Mutating a minibinder against a GlcG/HbpS family heme-binding protein

The starting design is a helical minibinder of 81 residues that sits with its third and fourth helices against the target, a GlcG/HbpS family heme-binding protein from Pseudomonadota.

Target sequence: MSDQVVQTYPTISLSAAEAVLDAATDAAAEQNVHVSIAVVDRGGHLVAFRRMDGGVSGGVDGALGKAVSCSKFESSMVEFSEKAREQSWIGDLPGMIPLGGAEPLKLDDELVGAVAVSGADEPEEQVVAEAAVKAFHAQG

Starting binder sequence: SREERRRQMDLIISFYPKYREFFEERGISFEDLANNEDVIELARRVVDRHPDMTDEELIEHFNKALEFMIEHIPRLLRRLR

Binder helix 3 lies along target Gly91, Asp92 and Pro94, while helix 4 meets target Phe80, Ser88, Trp89 and the stretch from Asp92 to Pro94. All structures here are computed, and each mutation's effect is inferred from the predicted interface, not measured. Mutations are always in the binder, and each variant is built on and compared with the template, the best design so far.

1. Q: What happens on mutating histidine 61 to methionine, alanine 65 to tryptophan, phenylalanine 68 to leucine and methionine 69 to arginine? A: Predicted binding is much weaker, and the variant cannot be placed reliably. In the template, His61 hydrogen-bonds to target Asp92, Ala65 and Phe68 rest against target Trp89, and Met69 covers target Leu93 and Pro94. Losing that bond, crowding Trp89 and putting charge on a nonpolar patch could each contribute.

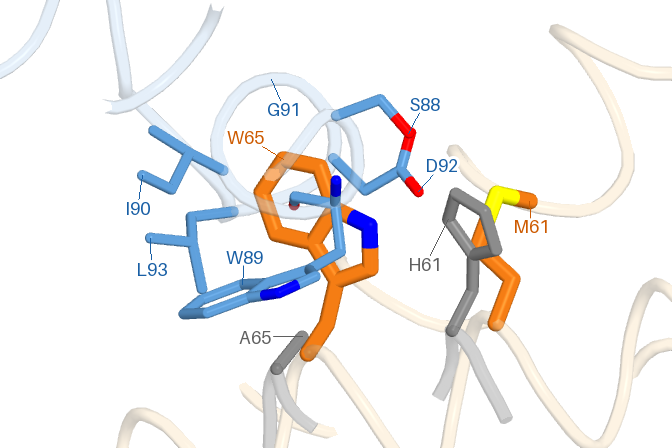
Histidine 61 to methionine and alanine 65 to tryptophan, overlaid on the template's pose near target Trp89 and Asp92, with old side chains gray, new ones orange and target residues blue. These views use one predicted model apiece and draw its polar contacts as dashes; the description keeps to bonds found in a majority of the models.

2. Q: What about just alanine 65 to phenylalanine and phenylalanine 68 to leucine? A: The pair is predicted to destabilize the complex greatly, leaving no dependable pose. Leucine may fall short of filling the space Phe68 occupies among target Phe80, Trp89 and Leu93, while a ring at 65 probably lacks room.

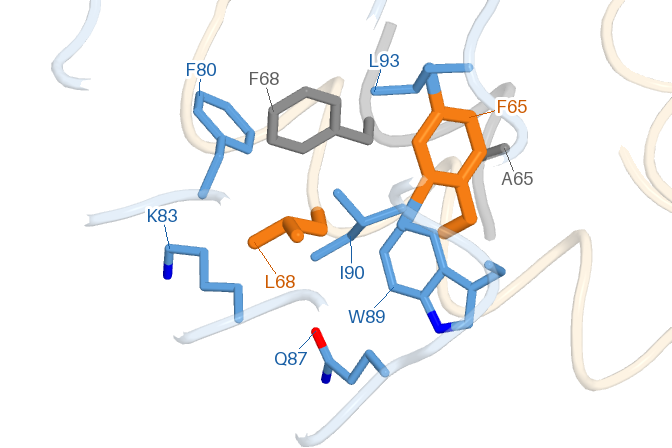
Phenylalanine 68 to leucine and alanine 65 to phenylalanine, with target Phe80, Trp89 and Leu93.

3. Q: How do glutamate 41 to leucine, leucine 42 to histidine, alanine 65 to glutamate and phenylalanine 68 to isoleucine fare? A: They are predicted to be very harmful, and the placement is uncertain. Template Glu41 and Leu42 both touch target Pro94, so both contacting helices are disturbed. Glutamate at 65 would also press a charge against target Trp89.

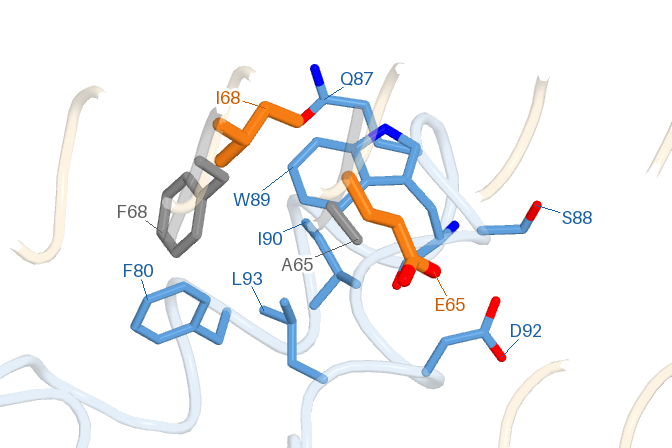
Phenylalanine 68 to isoleucine and alanine 65 to glutamate, overlaid on the template's pose by target Phe80 and Trp89.

4. Q: What follows from aspartate 38 to asparagine and alanine 65 to serine? A: Predicted binding is far weaker, with no trustworthy pose. Template Asp38 only grazes target Lys72, but its charge may still attract it. Serine would add a hydroxyl against target Trp89, perhaps without a hydrogen-bond partner. Either could be responsible.

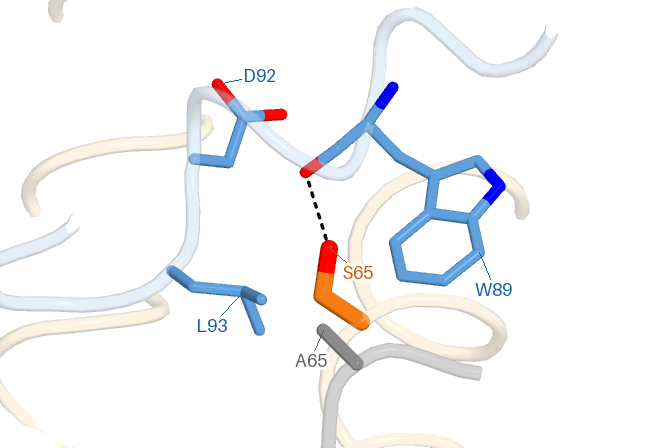
Alanine 65 to serine, with target Trp89, Asp92 and Leu93.

5. Q: What do histidine 61 to asparagine and alanine 65 to glycine do? A: They are predicted to stabilize the complex greatly, and this variant becomes the template. Asn61 keeps the contact with target Trp89 and the hydrogen bond to target Asp92, and adds a bond to target Ser88. Gly65 only brushes Trp89, where alanine sat against it. Binder Phe68 now reaches target Phe73 and binder Arg45 bonds to the backbone of target Met96, though binder His50 no longer rests against Asp92. Smaller residues may let helix 4 settle better, but the two effects cannot be separated.

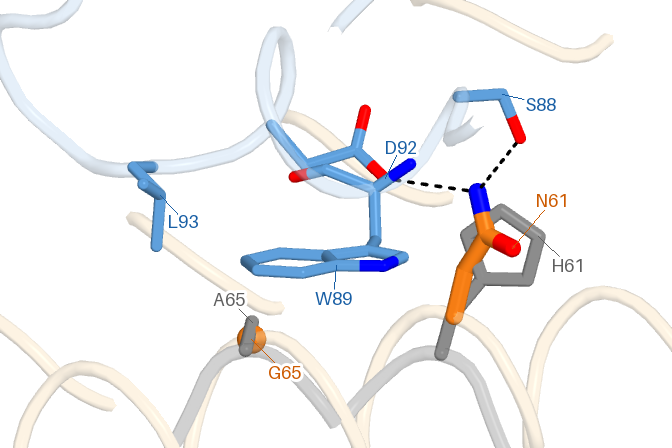
Histidine 61 to asparagine and alanine 65 to glycine, with target Ser88, Trp89 and Asp92.

6. Q: What is the effect of arginine 45 to histidine and arginine 78 to aspartate? A: The complex is predicted to be strongly destabilized, and its arrangement is unclear. Template Arg45 hydrogen-bonds to the backbone of target Gly91, Asp92, Leu93 and Met96, a span that the shorter histidine is unlikely to match. Arg78 has no steady target contact, but its charge reversal cannot be excluded as the cause.

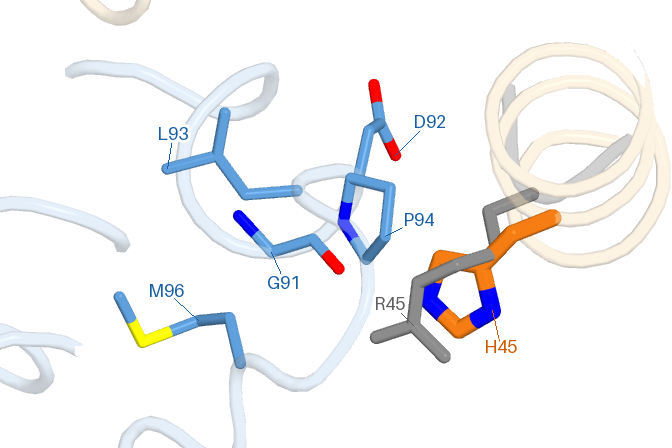
Arginine 45 to histidine, overlaid on the template's pose beside target Gly91, Asp92, Leu93 and Met96.

7. Q: How about isoleucine 59 to lysine, asparagine 61 to histidine, lysine 64 to aspartate and glycine 65 to alanine? A: Predicted binding is weaker. Position 59 stays off the interface, His61 bonds to target Ser88 and Asp92, and Asp64 and Ala65 touch target Trp89. Binder Ile73 gains contact with target Phe73, but binder Arg45 loses its bonds to target Leu93 and Met96, and binder Arg49 stops resting on target Gly91. Restoring bulk at 61 and 65 may shift the binder, though the other mutations could matter too.

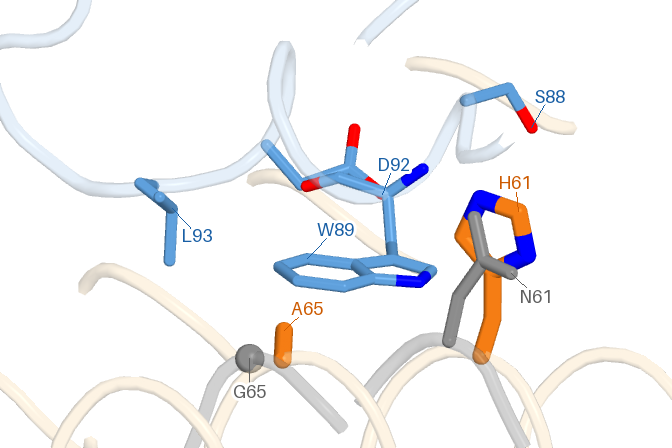
Asparagine 61 to histidine and glycine 65 to alanine, with target Ser88, Trp89 and Asp92.

8. Q: What comes of leucine 42 to glutamate, valine 46 to histidine, asparagine 61 to isoleucine and lysine 64 to methionine? A: The set is predicted to be very harmful, giving no reliable pose. Template Leu42 and Val46 lie against target Asp92, which a glutamate would likely repel. Isoleucine also cannot make the side-chain hydrogen bonds of Asn61.

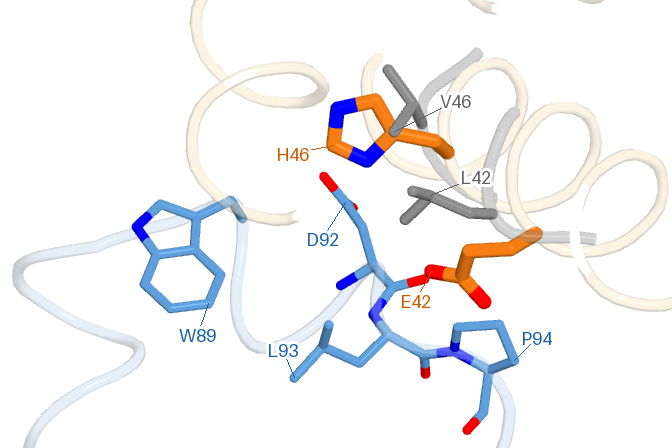
Leucine 42 to glutamate and valine 46 to histidine, overlaid on the template's pose near target Asp92 and Pro94.

9. Q: And methionine 9 to phenylalanine with lysine 64 to alanine? A: Predicted binding falls sharply, and the binder's position is in doubt. Alanine removes most of the side chain that Lys64 lays against target Trp89. Met9 has no steady target contact, though a ring there might disturb the binder's own fold.

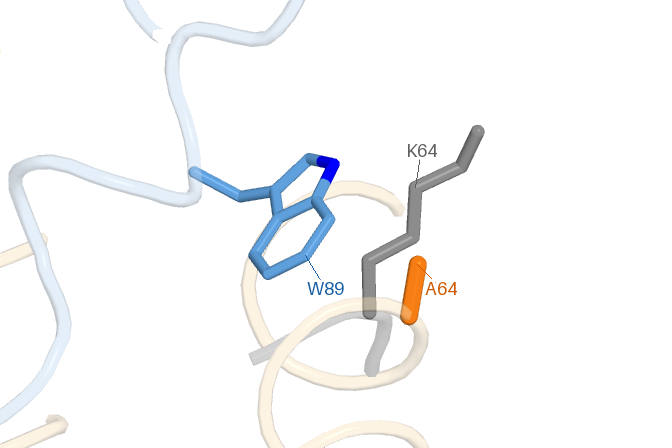
Lysine 64 to alanine, overlaid on the template's pose next to target Trp89.

10. Q: What results from proline 17 to glutamate, aspartate 38 to glutamate, arginine 45 to histidine and arginine 49 to asparagine? A: Predicted binding is stronger, and all four mutations pass into the new template. Glu38, a carbon longer than aspartate, forms a salt bridge with target Lys72. His45 keeps a backbone hydrogen bond only to target Asp92, and Asn49 replaces a salt bridge to Asp92 with a hydrogen bond, giving up target Gly91. Binder His50 gains contact with target Ser88. Glu17 is off the interface but may suit helix 1 better than proline. No single mutation can be credited, yet histidine at 45, also in variant 6, is evidently acceptable in this company.

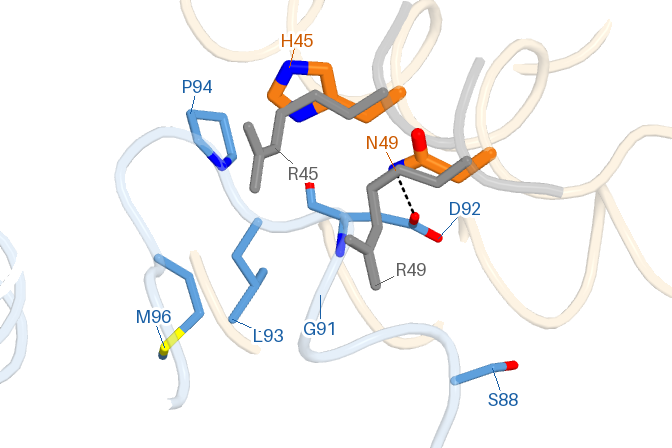
Arginine 45 to histidine and arginine 49 to asparagine, with target Gly91, Asp92 and Met96.

11. Q: How does the design respond to glutamate 41 to glutamine, lysine 64 to methionine, phenylalanine 68 to valine and isoleucine 73 to lysine? A: Predicted binding is much weaker, without a credible pose. Valine is probably too small to bridge target Phe73, Phe80, Trp89 and Leu93 as Phe68 does. Lysine at 73 would also bring like charge near target Lys72.

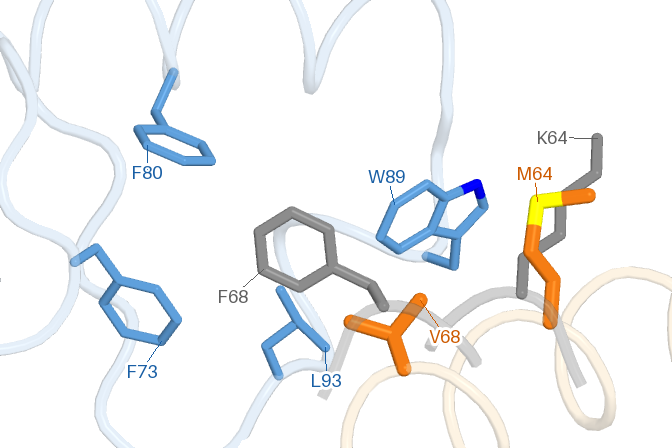
Phenylalanine 68 to valine and lysine 64 to methionine, with target Phe73, Phe80, Trp89 and Leu93.

12. Q: What of glutamate 38 to arginine, leucine 42 to threonine, asparagine 49 to leucine and phenylalanine 68 to tyrosine? A: They are predicted to destabilize the complex severely, and no pose is convincing. Arginine would face target Lys72 with like charge, and leucine cannot replace Asn49's bond to target Asp92. Tyrosine keeps the ring at 68 but adds a hydroxyl in nonpolar surroundings.

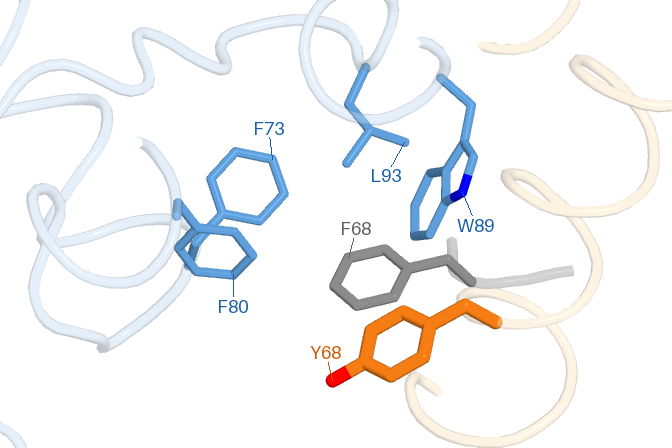
Phenylalanine 68 to tyrosine, overlaid on the template's pose among target Phe73, Phe80, Trp89 and Leu93.

13. Q: What happens with glutamate 38 to tryptophan, histidine 50 to asparagine, asparagine 61 to tyrosine and lysine 64 to tyrosine? A: This combination is predicted to be highly harmful, leaving the docking unresolved. It removes the salt bridge partner of target Lys72 and alters the residues bonding to target Asp92 and Ser88. Two tyrosines may also crowd target Trp89.

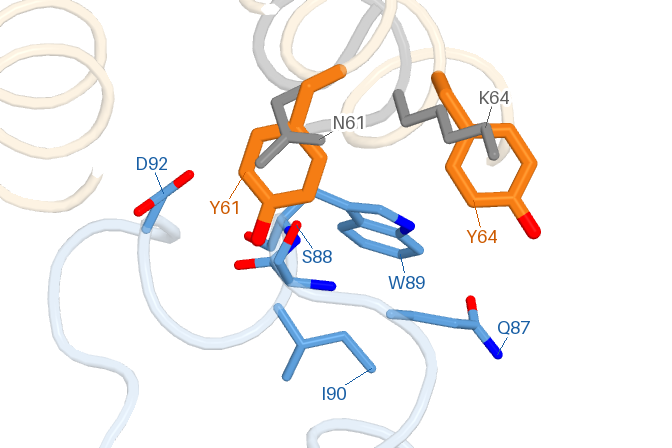
Asparagine 61 to tyrosine and lysine 64 to tyrosine, overlaid on the template's pose by target Ser88 and Trp89.

14. Q: How do asparagine 49 to tyrosine and phenylalanine 68 to methionine perform? A: Predicted binding is far weaker, and the pose is unreliable. Tyrosine may be too long to reproduce Asn49's bond to target Asp92. Methionine is hydrophobic but lacks the flat ring that Phe68 offers the target's aromatic cluster.

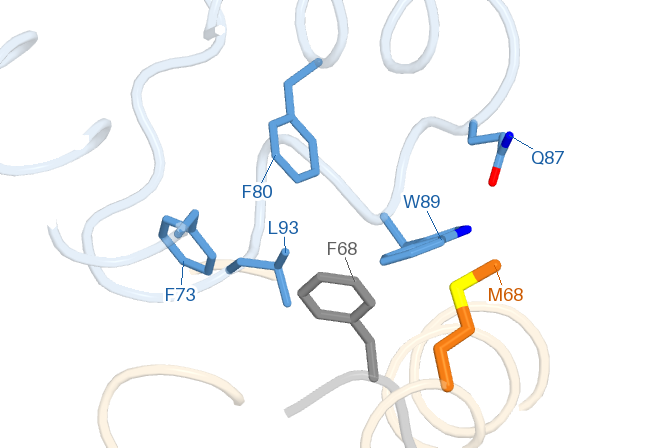
Phenylalanine 68 to methionine, overlaid on the template's pose among target Phe73, Phe80 and Trp89.

15. Q: What do glutamate 38 to methionine and asparagine 61 to glutamate bring? A: A large destabilization is predicted, with no settled placement. Methionine cannot form a salt bridge with target Lys72, and glutamate at 61, where asparagine bonds to target Ser88, would put negative charge near target Asp92.

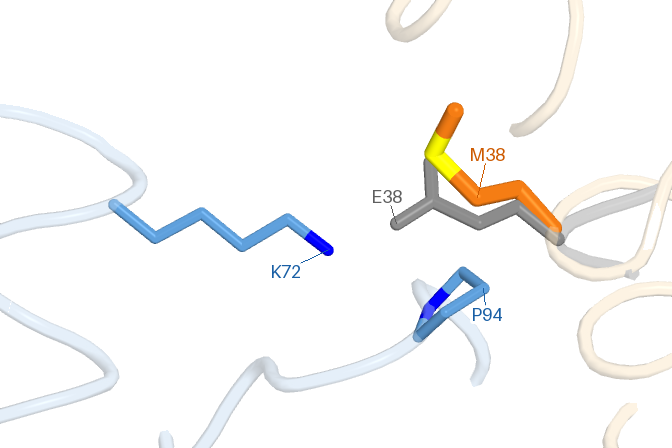
Glutamate 38 to methionine, overlaid on the template's pose near target Lys72 and Pro94.

16. Q: What about glutamate 38 to lysine, glutamate 41 to glutamine, histidine 45 to phenylalanine and lysine 64 to aspartate? A: Predicted binding weakens greatly, and the binder cannot be positioned with confidence. Lysine at 38 would likely repel target Lys72, phenylalanine lacks His45's donor for the backbone of target Asp92, and aspartate offers target Trp89 less nonpolar surface.

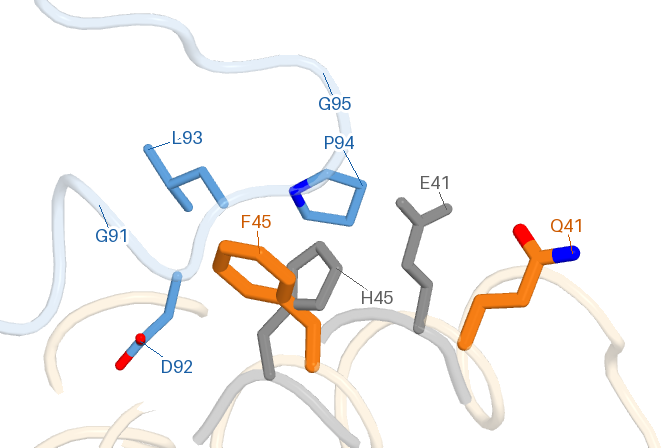
Histidine 45 to phenylalanine and glutamate 41 to glutamine, overlaid on the template's pose by target Asp92 and Pro94.

17. Q: What is the outcome of glutamate 41 to phenylalanine and valine 46 to histidine? A: The pair is predicted to be very harmful, and no dependable pose emerges. Template Glu41 lies against target Pro94 and Val46 against target Asp92. The rings may not fit, though the contacts alone do not explain the loss.

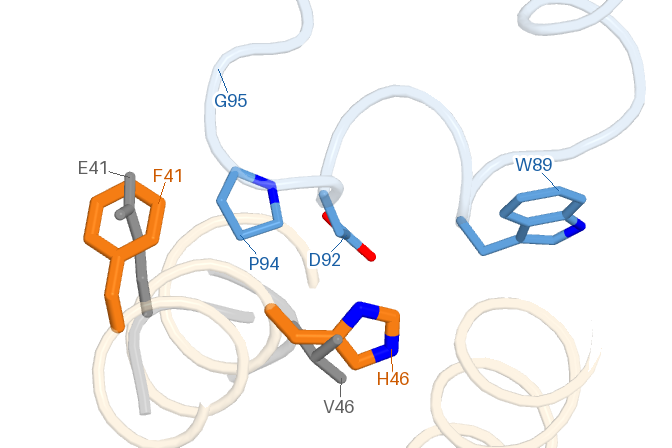
Glutamate 41 to phenylalanine and valine 46 to histidine, overlaid on the template's pose near target Asp92 and Pro94.

18. Q: How do methionine 53 to threonine and glycine 65 to lysine turn out? A: They are predicted to destabilize the complex markedly, leaving its geometry uncertain. Template Met53 only skims target Ser88. Lysine at 65 is the likelier cause, since space beside target Trp89 and Leu93 appears scarce.

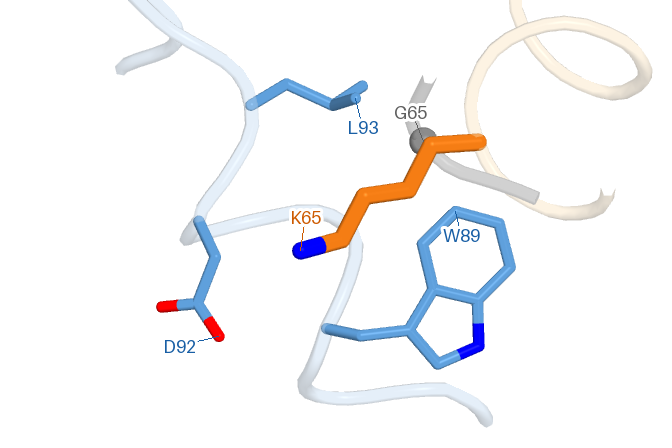
Glycine 65 to lysine, with target Trp89, Asp92 and Leu93.

19. Q: What follows from glutamate 38 to asparagine and histidine 50 to lysine? A: Predicted binding is much weaker, with no reliable arrangement. Neutral asparagine gives up the salt bridge to target Lys72. Lysine could in principle pair with target Asp92, but may not match the way His50 bonds to it while resting against target Ser88.

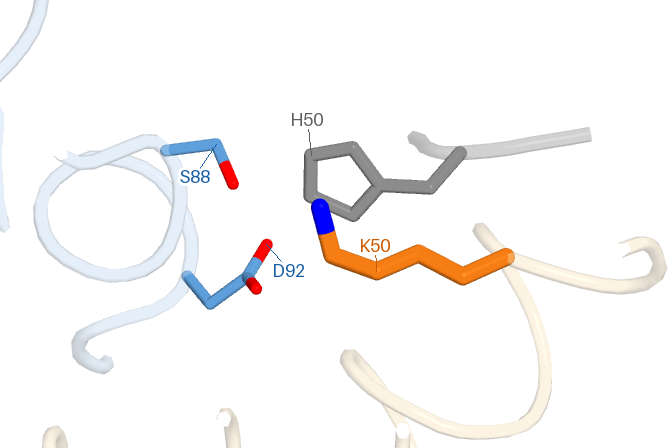
Histidine 50 to lysine, with target Ser88 and Asp92.

The best design is variant 10, which also carries Asn61 and Gly65 from variant 5. Its interface is confidently modelled, and its predicted binding is much stronger than that of the starting design.

Final binder sequence: SREERRRQMDLIISFYEKYREFFEERGISFEDLANNEEVIELARHVVDNHPDMTDEELIENFNKGLEFMIEHIPRLLRRLR

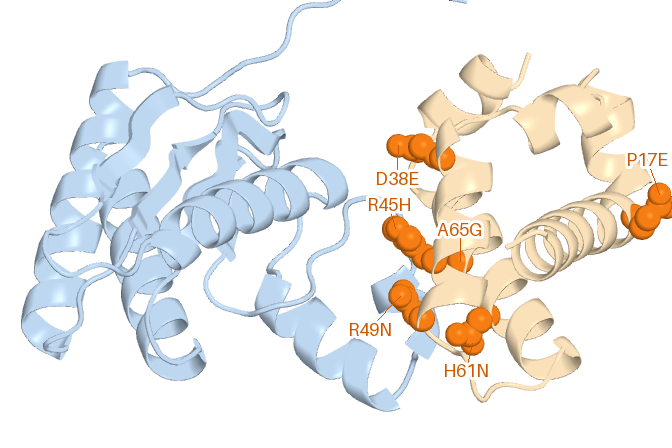
The whole final complex, with the target pale blue, the binder pale orange and side chains that differ from the start as orange spheres.

Because every variant combines mutations, the preferences at single positions are inferences. On binder helix 4, the predictions favor phenylalanine at 68 among target Phe73, Phe80, Trp89 and Leu93, with Met69 over target Leu93 and Pro94. Around target Trp89, they favor a compact hydrogen-bonding asparagine at 61, the long chain of lysine at 64 and glycine at 65.

On helix 3 and the following loop, they favor glutamate at 38 opposite target Lys72, and Glu41 and Leu42 against target Pro94. Target Asp92 is best surrounded by hydrogen-bonding His45, Asn49 and His50, with nonpolar Leu42 and Val46 alongside. The predictions argue against anything larger than alanine at 65, replacing Phe68, losing the negative charge at 38, and placing acidic residues at 42 or 61, close to Asp92.